# Reading a nanobody interface with a Massilia barstar domain protein

The surface this nanobody covers runs from a helix and its preceding loop across to neighboring strands, mixing hydrophobic side chains with polar and charged ones. It belongs to a barstar (barnase inhibitor) domain-containing protein from Massilia. All structures and outcomes here are model predictions, untested by experiment.

Target sequence: MSTAAWIYDASIVIRNARQPEAFNAIRTSFEGCDSFFAERARAERDFPAFLESIGFTSQRQEGALLIDGGDIDIITNWLIRLFDTLGPFVEAGGVLEIRDEEGEQMTFCYDGNQMDIEFSE

Starting nanobody: DVQLVESGGGLVQPGGSLRLSCVASGFPLQYYRIGWVRQAPGKGLEWVSEIVFRQPPNYADSVKGRFAISRDNAKNTLYLQMNRLKPEDTAVYYCARGEFWRPNIEYAGQGTQVTVSS

Numbering is sequential along each chain and follows no antibody scheme. At the start, binder Y31 lies against target helix residues I80, R81 and D84. Binder residues 52–55 reach from that helix to the strand carrying target M115, I117 and F119, while binder F100 and W101 both touch target M106. Each trial mutates the baseline, the best binder so far.

## Trial 1: V52F/W101V

V52F/W101V is strongly favored by the calculation. Binder V52 touches only target F119, whereas phenylalanine also reaches I80, M106 and I117, plausibly filling the hydrophobic space between helix and strands. At binder position 101, valine trades tryptophan's contacts with target M1, I75, T76 and M106 for D100 and E104. The two contributions cannot be separated, and both mutations enter the baseline.

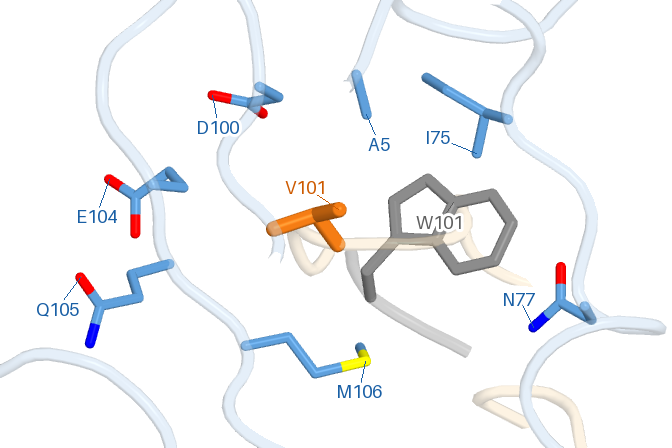
W101V near target I75, D100, E104 and M106, with the old side chain gray, the new one orange and target residues blue. Throughout, dashed lines are the polar contacts of just the one model drawn; only those that persist from model to model count as bonds in the text.

## Trial 2: P28D/F100N

With P28D/F100N, computed binding goes up. Binder position 28 exchanges packing against target W78 for a salt bridge to R81. Binder N100 only grazes target I75, T76 and N77, where phenylalanine had packed against these, I80 and I98; binder V101 shifts from target D100 to I75. The new charge pair may outweigh the lost packing, or the binder loop may fit better with less bulk. Both mutations carry forward.

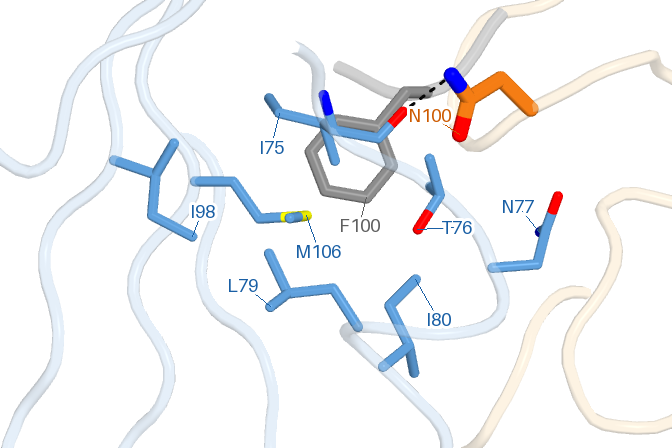
F100N beside target I75, T76, N77 and I80.

## Trial 3: N58K/N104E

N58K/N104E leaves computed binding essentially unchanged. Neither binder position makes a lasting target contact before or after, so the added charges probably have nothing to act on. The baseline stays.

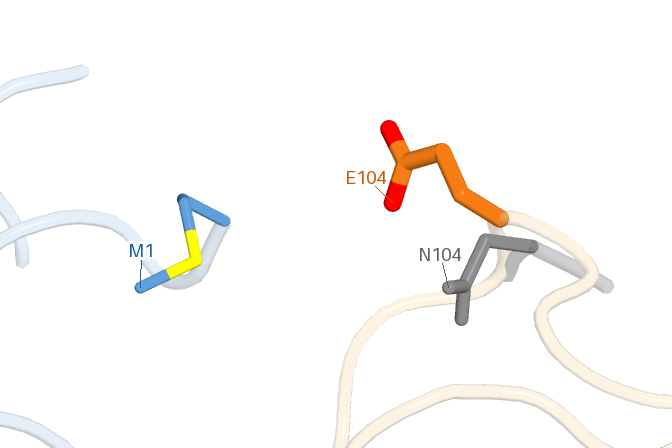
N104E shown with target M1.

## Trial 4: F52I/V101W

F52I/V101W is computed to be unfavorable. Binder I52 keeps target F119 but loses I80 and I117, suggesting that it lacks the ring's reach. Binder W101 leaves target I75 and I80 for T76 and F119, retaining M106. Both positions thus let go of target I80, and neither mutation is kept.

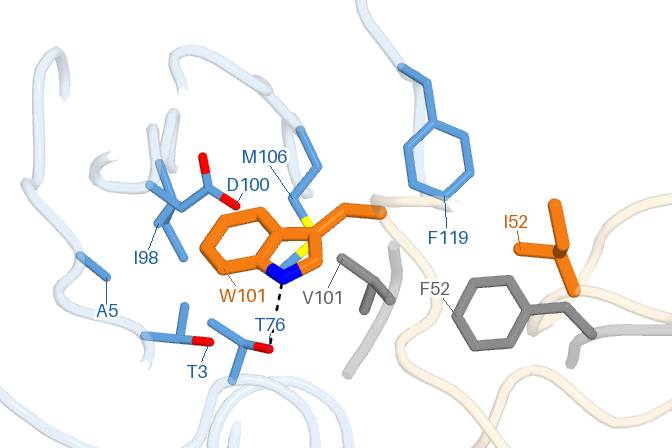
F52I/V101W near target T76, M106 and F119, with the old binder overlaid on the new pose.

## Trial 5: R33Q/F52Y/R54F/N100G

For R33Q/F52Y/R54F/N100G, computed binding goes down sharply. The variant cannot be placed reliably, so only the old contacts offer clues. Phenylalanine cannot replace binder R54's salt bridge to target D84, and F52Y adds a hydroxyl where the ring meets hydrophobic residues. Either could contribute, as could the other mutations. The baseline stands.

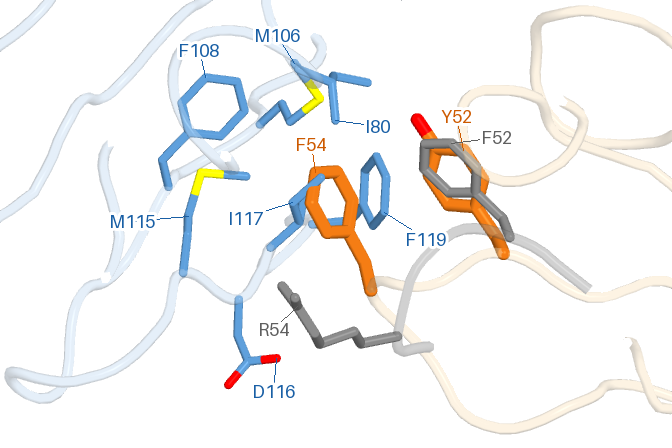
R54F and F52Y near target I80, M115 and F119, overlaid on the baseline pose.

## Trial 6: Y32L/F53L/R54K/V101F

The calculation strongly disfavors Y32L/F53L/R54K/V101F, and no dependable complex emerges. In the baseline, which is retained, binder Y32 rests on target N77, and binder F53 on target I80, D84, M115 and I117. Leucines may cover these less well. Lysine keeps arginine's charge but changes its hydrogen-bonding geometry, while V101F adds bulk.

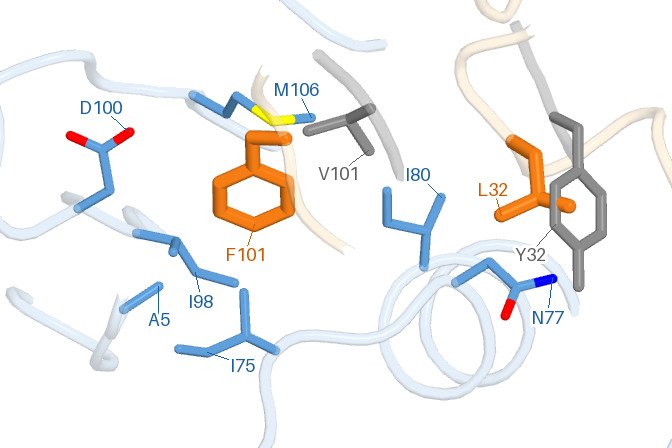
V101F and Y32L near target I75, N77, I80 and M106.

## Trial 7: D28R/R33L

D28R/R33L is computed to be highly unfavorable, leaving the binder's placement uncertain. D28R turns the salt-bridge partner of target R81 into a like charge, so repulsion is a reasonable suspect. Binder R33 only brushes target F119, though its replacement could also matter. Both mutations are dropped.

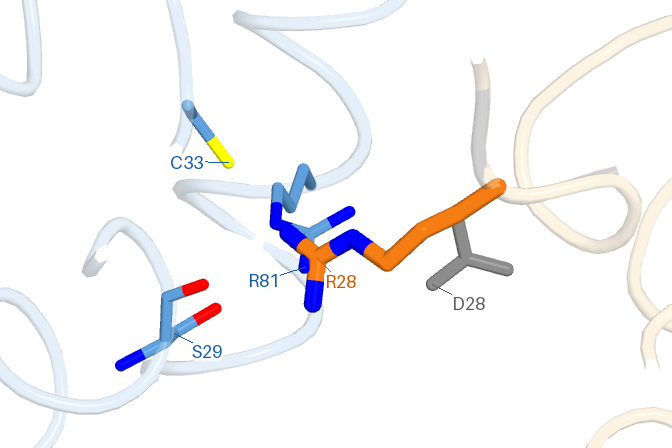
D28R near target S29, C33 and R81, overlaid on the baseline pose.

## Trial 8: Y31F/R33H/F53L/E99L

With Y31F/R33H/F53L/E99L, computed binding falls steeply, and the baseline stays. Y31F removes the hydroxyl that hydrogen-bonds to target D84, and F53L removes a ring between target helix and strand. Binder R33 and E99 had only marginal contacts. Without a trustworthy new structure, the cause remains open.

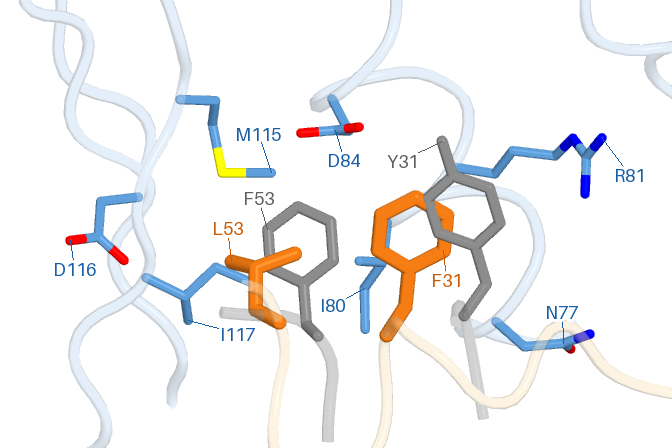
Y31F and F53L beside target I80, D84, M115 and I117.

## Trial 9: D28Y/Y31D/Y32K/F52M

D28Y/Y31D/Y32K/F52M is strongly disfavored by the calculation and is discarded. Its binding geometry is unresolved. The mutations remove the existing salt bridge to target R81 and the rings covering target N77, I80 and F119. Binder D31 might also repel target D84.

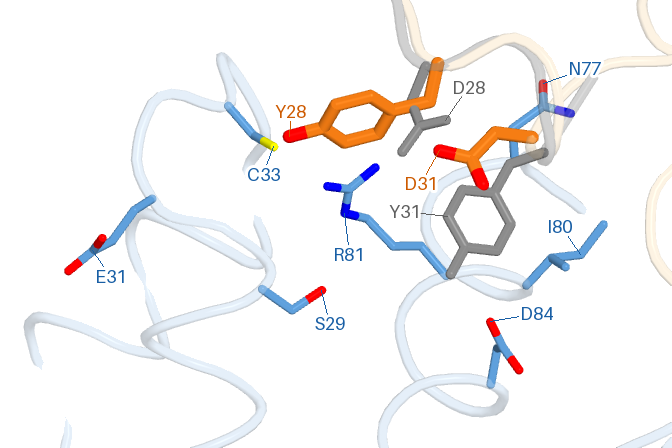
Y31D and D28Y near target N77, R81 and D84, overlaid on the baseline pose.

## Trial 10: Y32A/F52S/F53V/V101Y

Y32A/F52S/F53V/V101Y sends computed binding far down, with no convincing docked arrangement. Shrinking the binder's aromatic residues probably uncovers target N77, I80 and I117, while tyrosine may crowd the place binder V101 occupies beside target I75. The baseline holds.

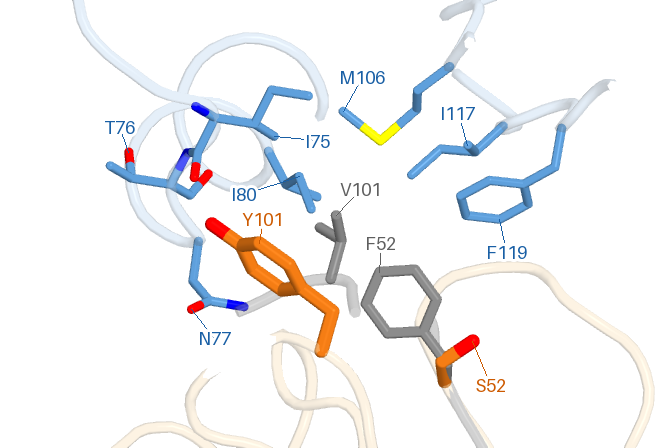
V101Y and F52S near target I75, I80 and F119, overlaid on the baseline pose.

## Trial 11: D28I/N100F

The calculation disfavors D28I/N100F. Binder I28 still touches target R81 but cannot pair with its charge. Binder F100 packs broadly, including against target I75, I80, I98 and M106, while binder V101 loses target I75. Extra packing at one position evidently need not improve the whole, and neither mutation is adopted.

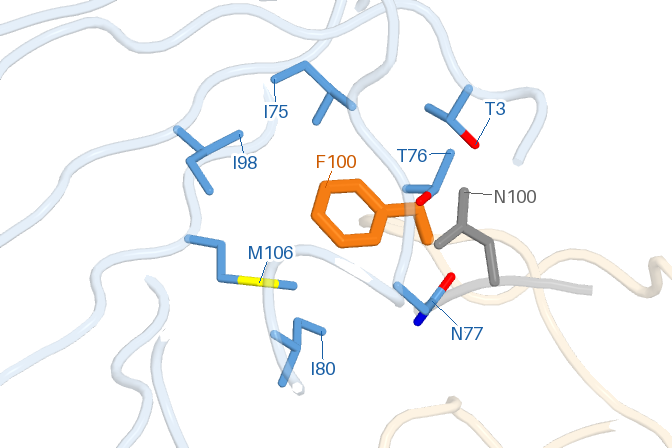
N100F among target I75, N77, I80, I98 and M106.

## Trial 12: Y31Q/Y32S/Q55W/E99Y

Y31Q/Y32S/Q55W/E99Y is computed to be very unfavorable. The nanobody docks differently: its residue 31 moves from the helix to target F119, its W55 meets target T3, T76 and M106, and its Y99 reaches target D84. Binder S32 has no stable partner. Losing the original tyrosines may release the helix. The baseline remains.

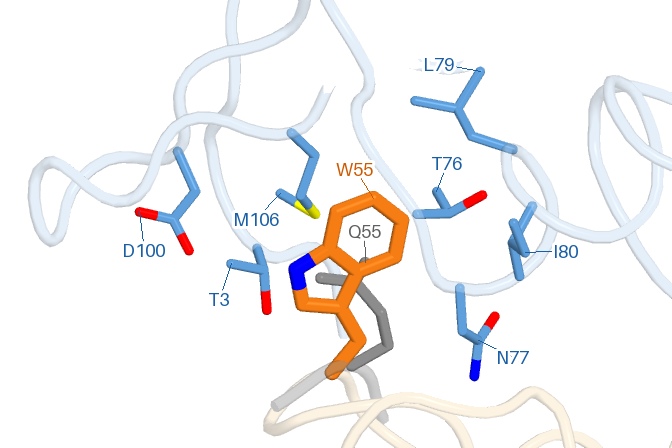
Q55W near target T3, T76 and M106, with the old binder overlaid on the new pose.

## Trial 13: Y31N/Y32I/R102A/N104E

After Y31N/Y32I/R102A/N104E, computed binding drops greatly, and the model cannot settle on a complex. Both helix-facing tyrosines are gone again, along with a baseline salt bridge from binder R102 to target E102. N104E seems the least likely cause, given trial 3. Nothing carries forward.

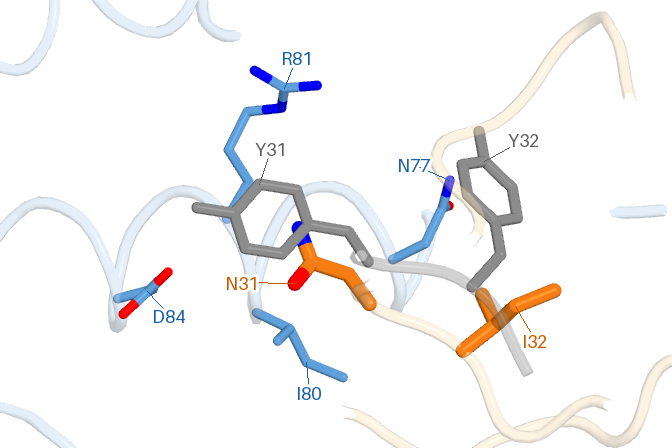
Y31N and Y32I beside target N77, I80, R81 and D84.

## Trial 14: Y31V/F52W

The calculation heavily disfavors Y31V/F52W and gives it no reliable orientation. Valine cannot reproduce binder Y31's hydrogen bond to target D84, and tryptophan may be too large for the space by target I80, I117 and F119. Either could explain the loss, and the baseline is kept.

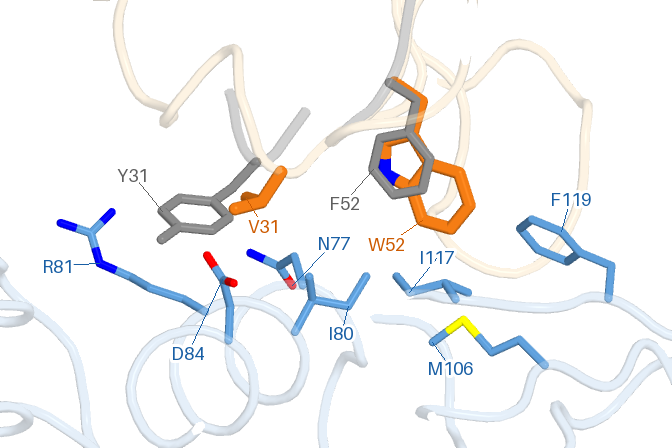
Y31V/F52W near target I80, D84, I117 and F119.

## Trial 15: E99N/N100Q

With E99N/N100Q, computed binding goes down. Binder position 99 stays in faint contact with the target's N-terminus. The longer binder Q100 packs against target T76 and N77, while binder V101 loses target I75, as in trial 11. Length at position 100 may displace its neighbor, though the lost charge could also count. The baseline stays.

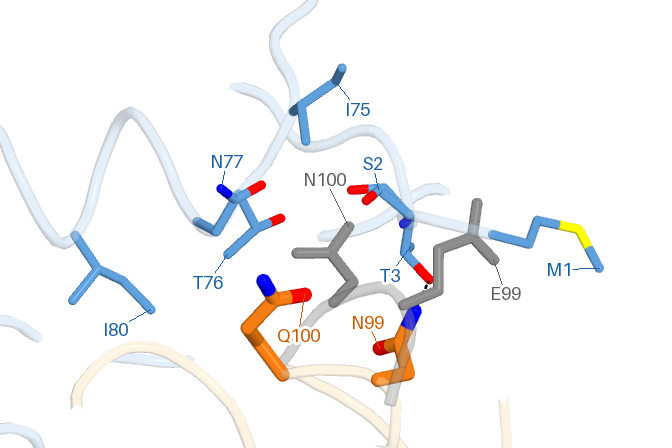
E99N/N100Q near target T3, I75, T76 and N77.

## Trial 16: F52V/F53Y

F52V/F53Y is computed to be strongly unfavorable. Binder Y53 gains a hydrogen bond to target D84, but binder V52 loses target I80 and I117. Binder N100 and V101 now touch target F119, perhaps moving into the vacated space, and binder R54 loses target Q114. The pair is set aside.

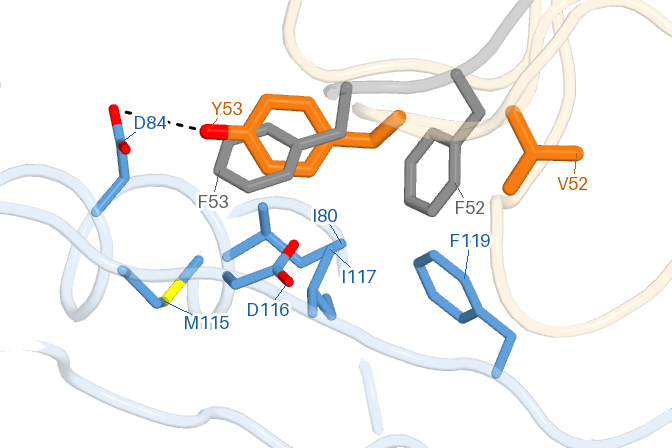
F52V/F53Y beside target I80, D84, I117 and F119.

## Trial 17: R54L/R102Y

R54L/R102Y lowers computed binding by a large margin. Binder R54's salt bridge to target D84 disappears, as does binder R102's to target E102. The nanobody repositions, with its L54 against target E104 and F119 and its Y102 disengaged. The charge pairs may help set the orientation. Neither mutation is retained.

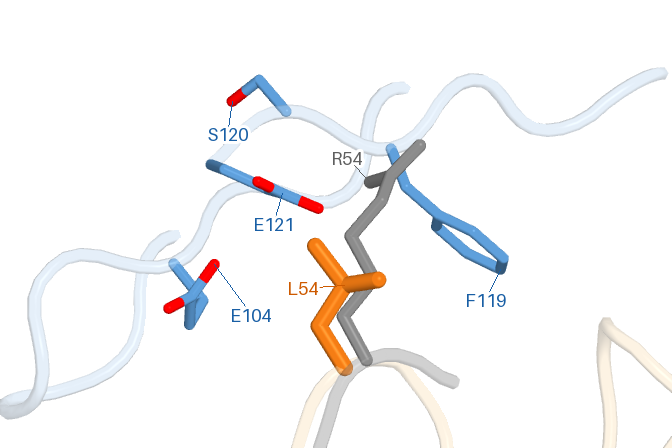
R54L near target E104 and F119, with the old binder overlaid on the new pose.

## Trial 18: R33Y/F53Y/P56T/E106A

R33Y/F53Y/P56T/E106A is favored by the calculation and becomes the baseline. Binder Y53 preserves the ring's packing and adds hydrogen bonds to target D84 and the M115 backbone. Binder R54 gains a hydrogen bond to target Q114 and contact with D116, and binder N100 gains a backbone hydrogen bond to target N77.

Binder Y33 only skims target F119, and binder positions 56 and 106 have no persistent contacts. F53Y is therefore a plausible contributor, though not isolated, which points toward F52V as the problem in trial 16.

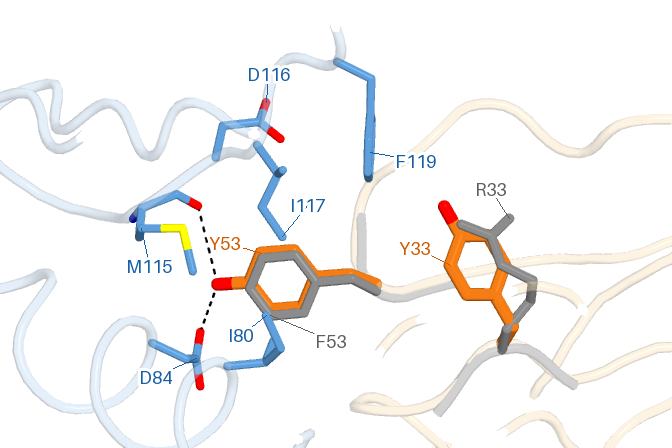
F53Y and R33Y near target D84, M115 and F119.

## Trial 19: Y33R/Y53F/N100F/V101W

With Y33R/Y53F/N100F/V101W, computed binding goes down. Binder position 53 loses its hydrogen bonds, and binder R54 its recent gains. Binder F100 adds packing, but binder W101 gives up target T76, N77 and I80 while picking up T3 and D100. A salt bridge from binder R102 to target E102 apparently does not compensate, and the baseline stands.

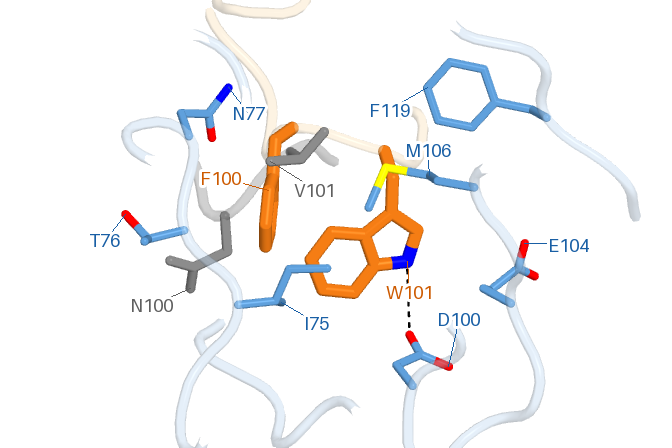
V101W and N100F near target I75, N77, D100 and M106.

## What the predictions favor on this target

The best design comes from trial 18 and is predicted to bind far better than the start. It carries P28D/R33Y/V52F/F53Y/P56T/F100N/W101V/E106A, and its interface is modelled with confidence.

Final nanobody: DVQLVESGGGLVQPGGSLRLSCVASGFDLQYYYIGWVRQAPGKGLEWVSEIFYRQTPNYADSVKGRFAISRDNAKNTLYLQMNRLKPEDTAVYYCARGENVRPNIAYAGQGTQVTVSS

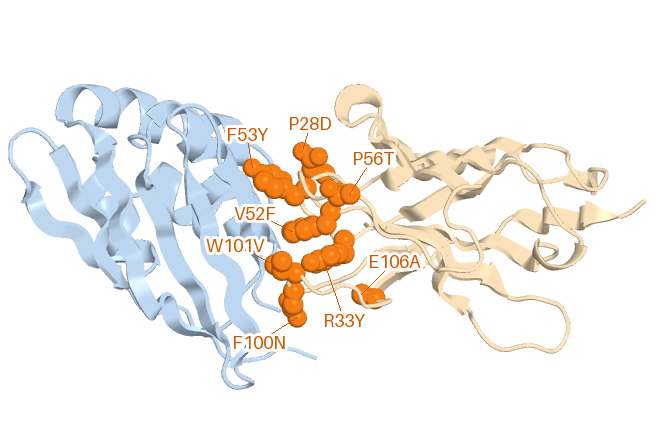
The final complex, with the target pale blue, the binder pale orange and side chains that differ from the start as orange spheres.

The predictions favor aromatic cover over target I80, M115, I117 and F119, supplied by binder F52 and Y53, with binder Y31 and Y32 along the helix. Around this core they favor matched polar partners: binder Y31, Y53 and R54 converge on target D84, binder D28 pairs with target R81, and binder Q55 hydrogen-bonds to target D116 and the I117 backbone.

Near target I75 and N77, the calculation prefers the compact binder pair N100 and V101, both making backbone hydrogen bonds to target N77. Beside them, binder R102 pairs with target D100.

Because mutations always came in groups, these individual preferences are inferences. They argue against shrinking binder F52, replacing binder Y31 or R54, removing or reversing the negative charge at binder position 28, and enlarging binder positions 100 and 101 simply to add contact.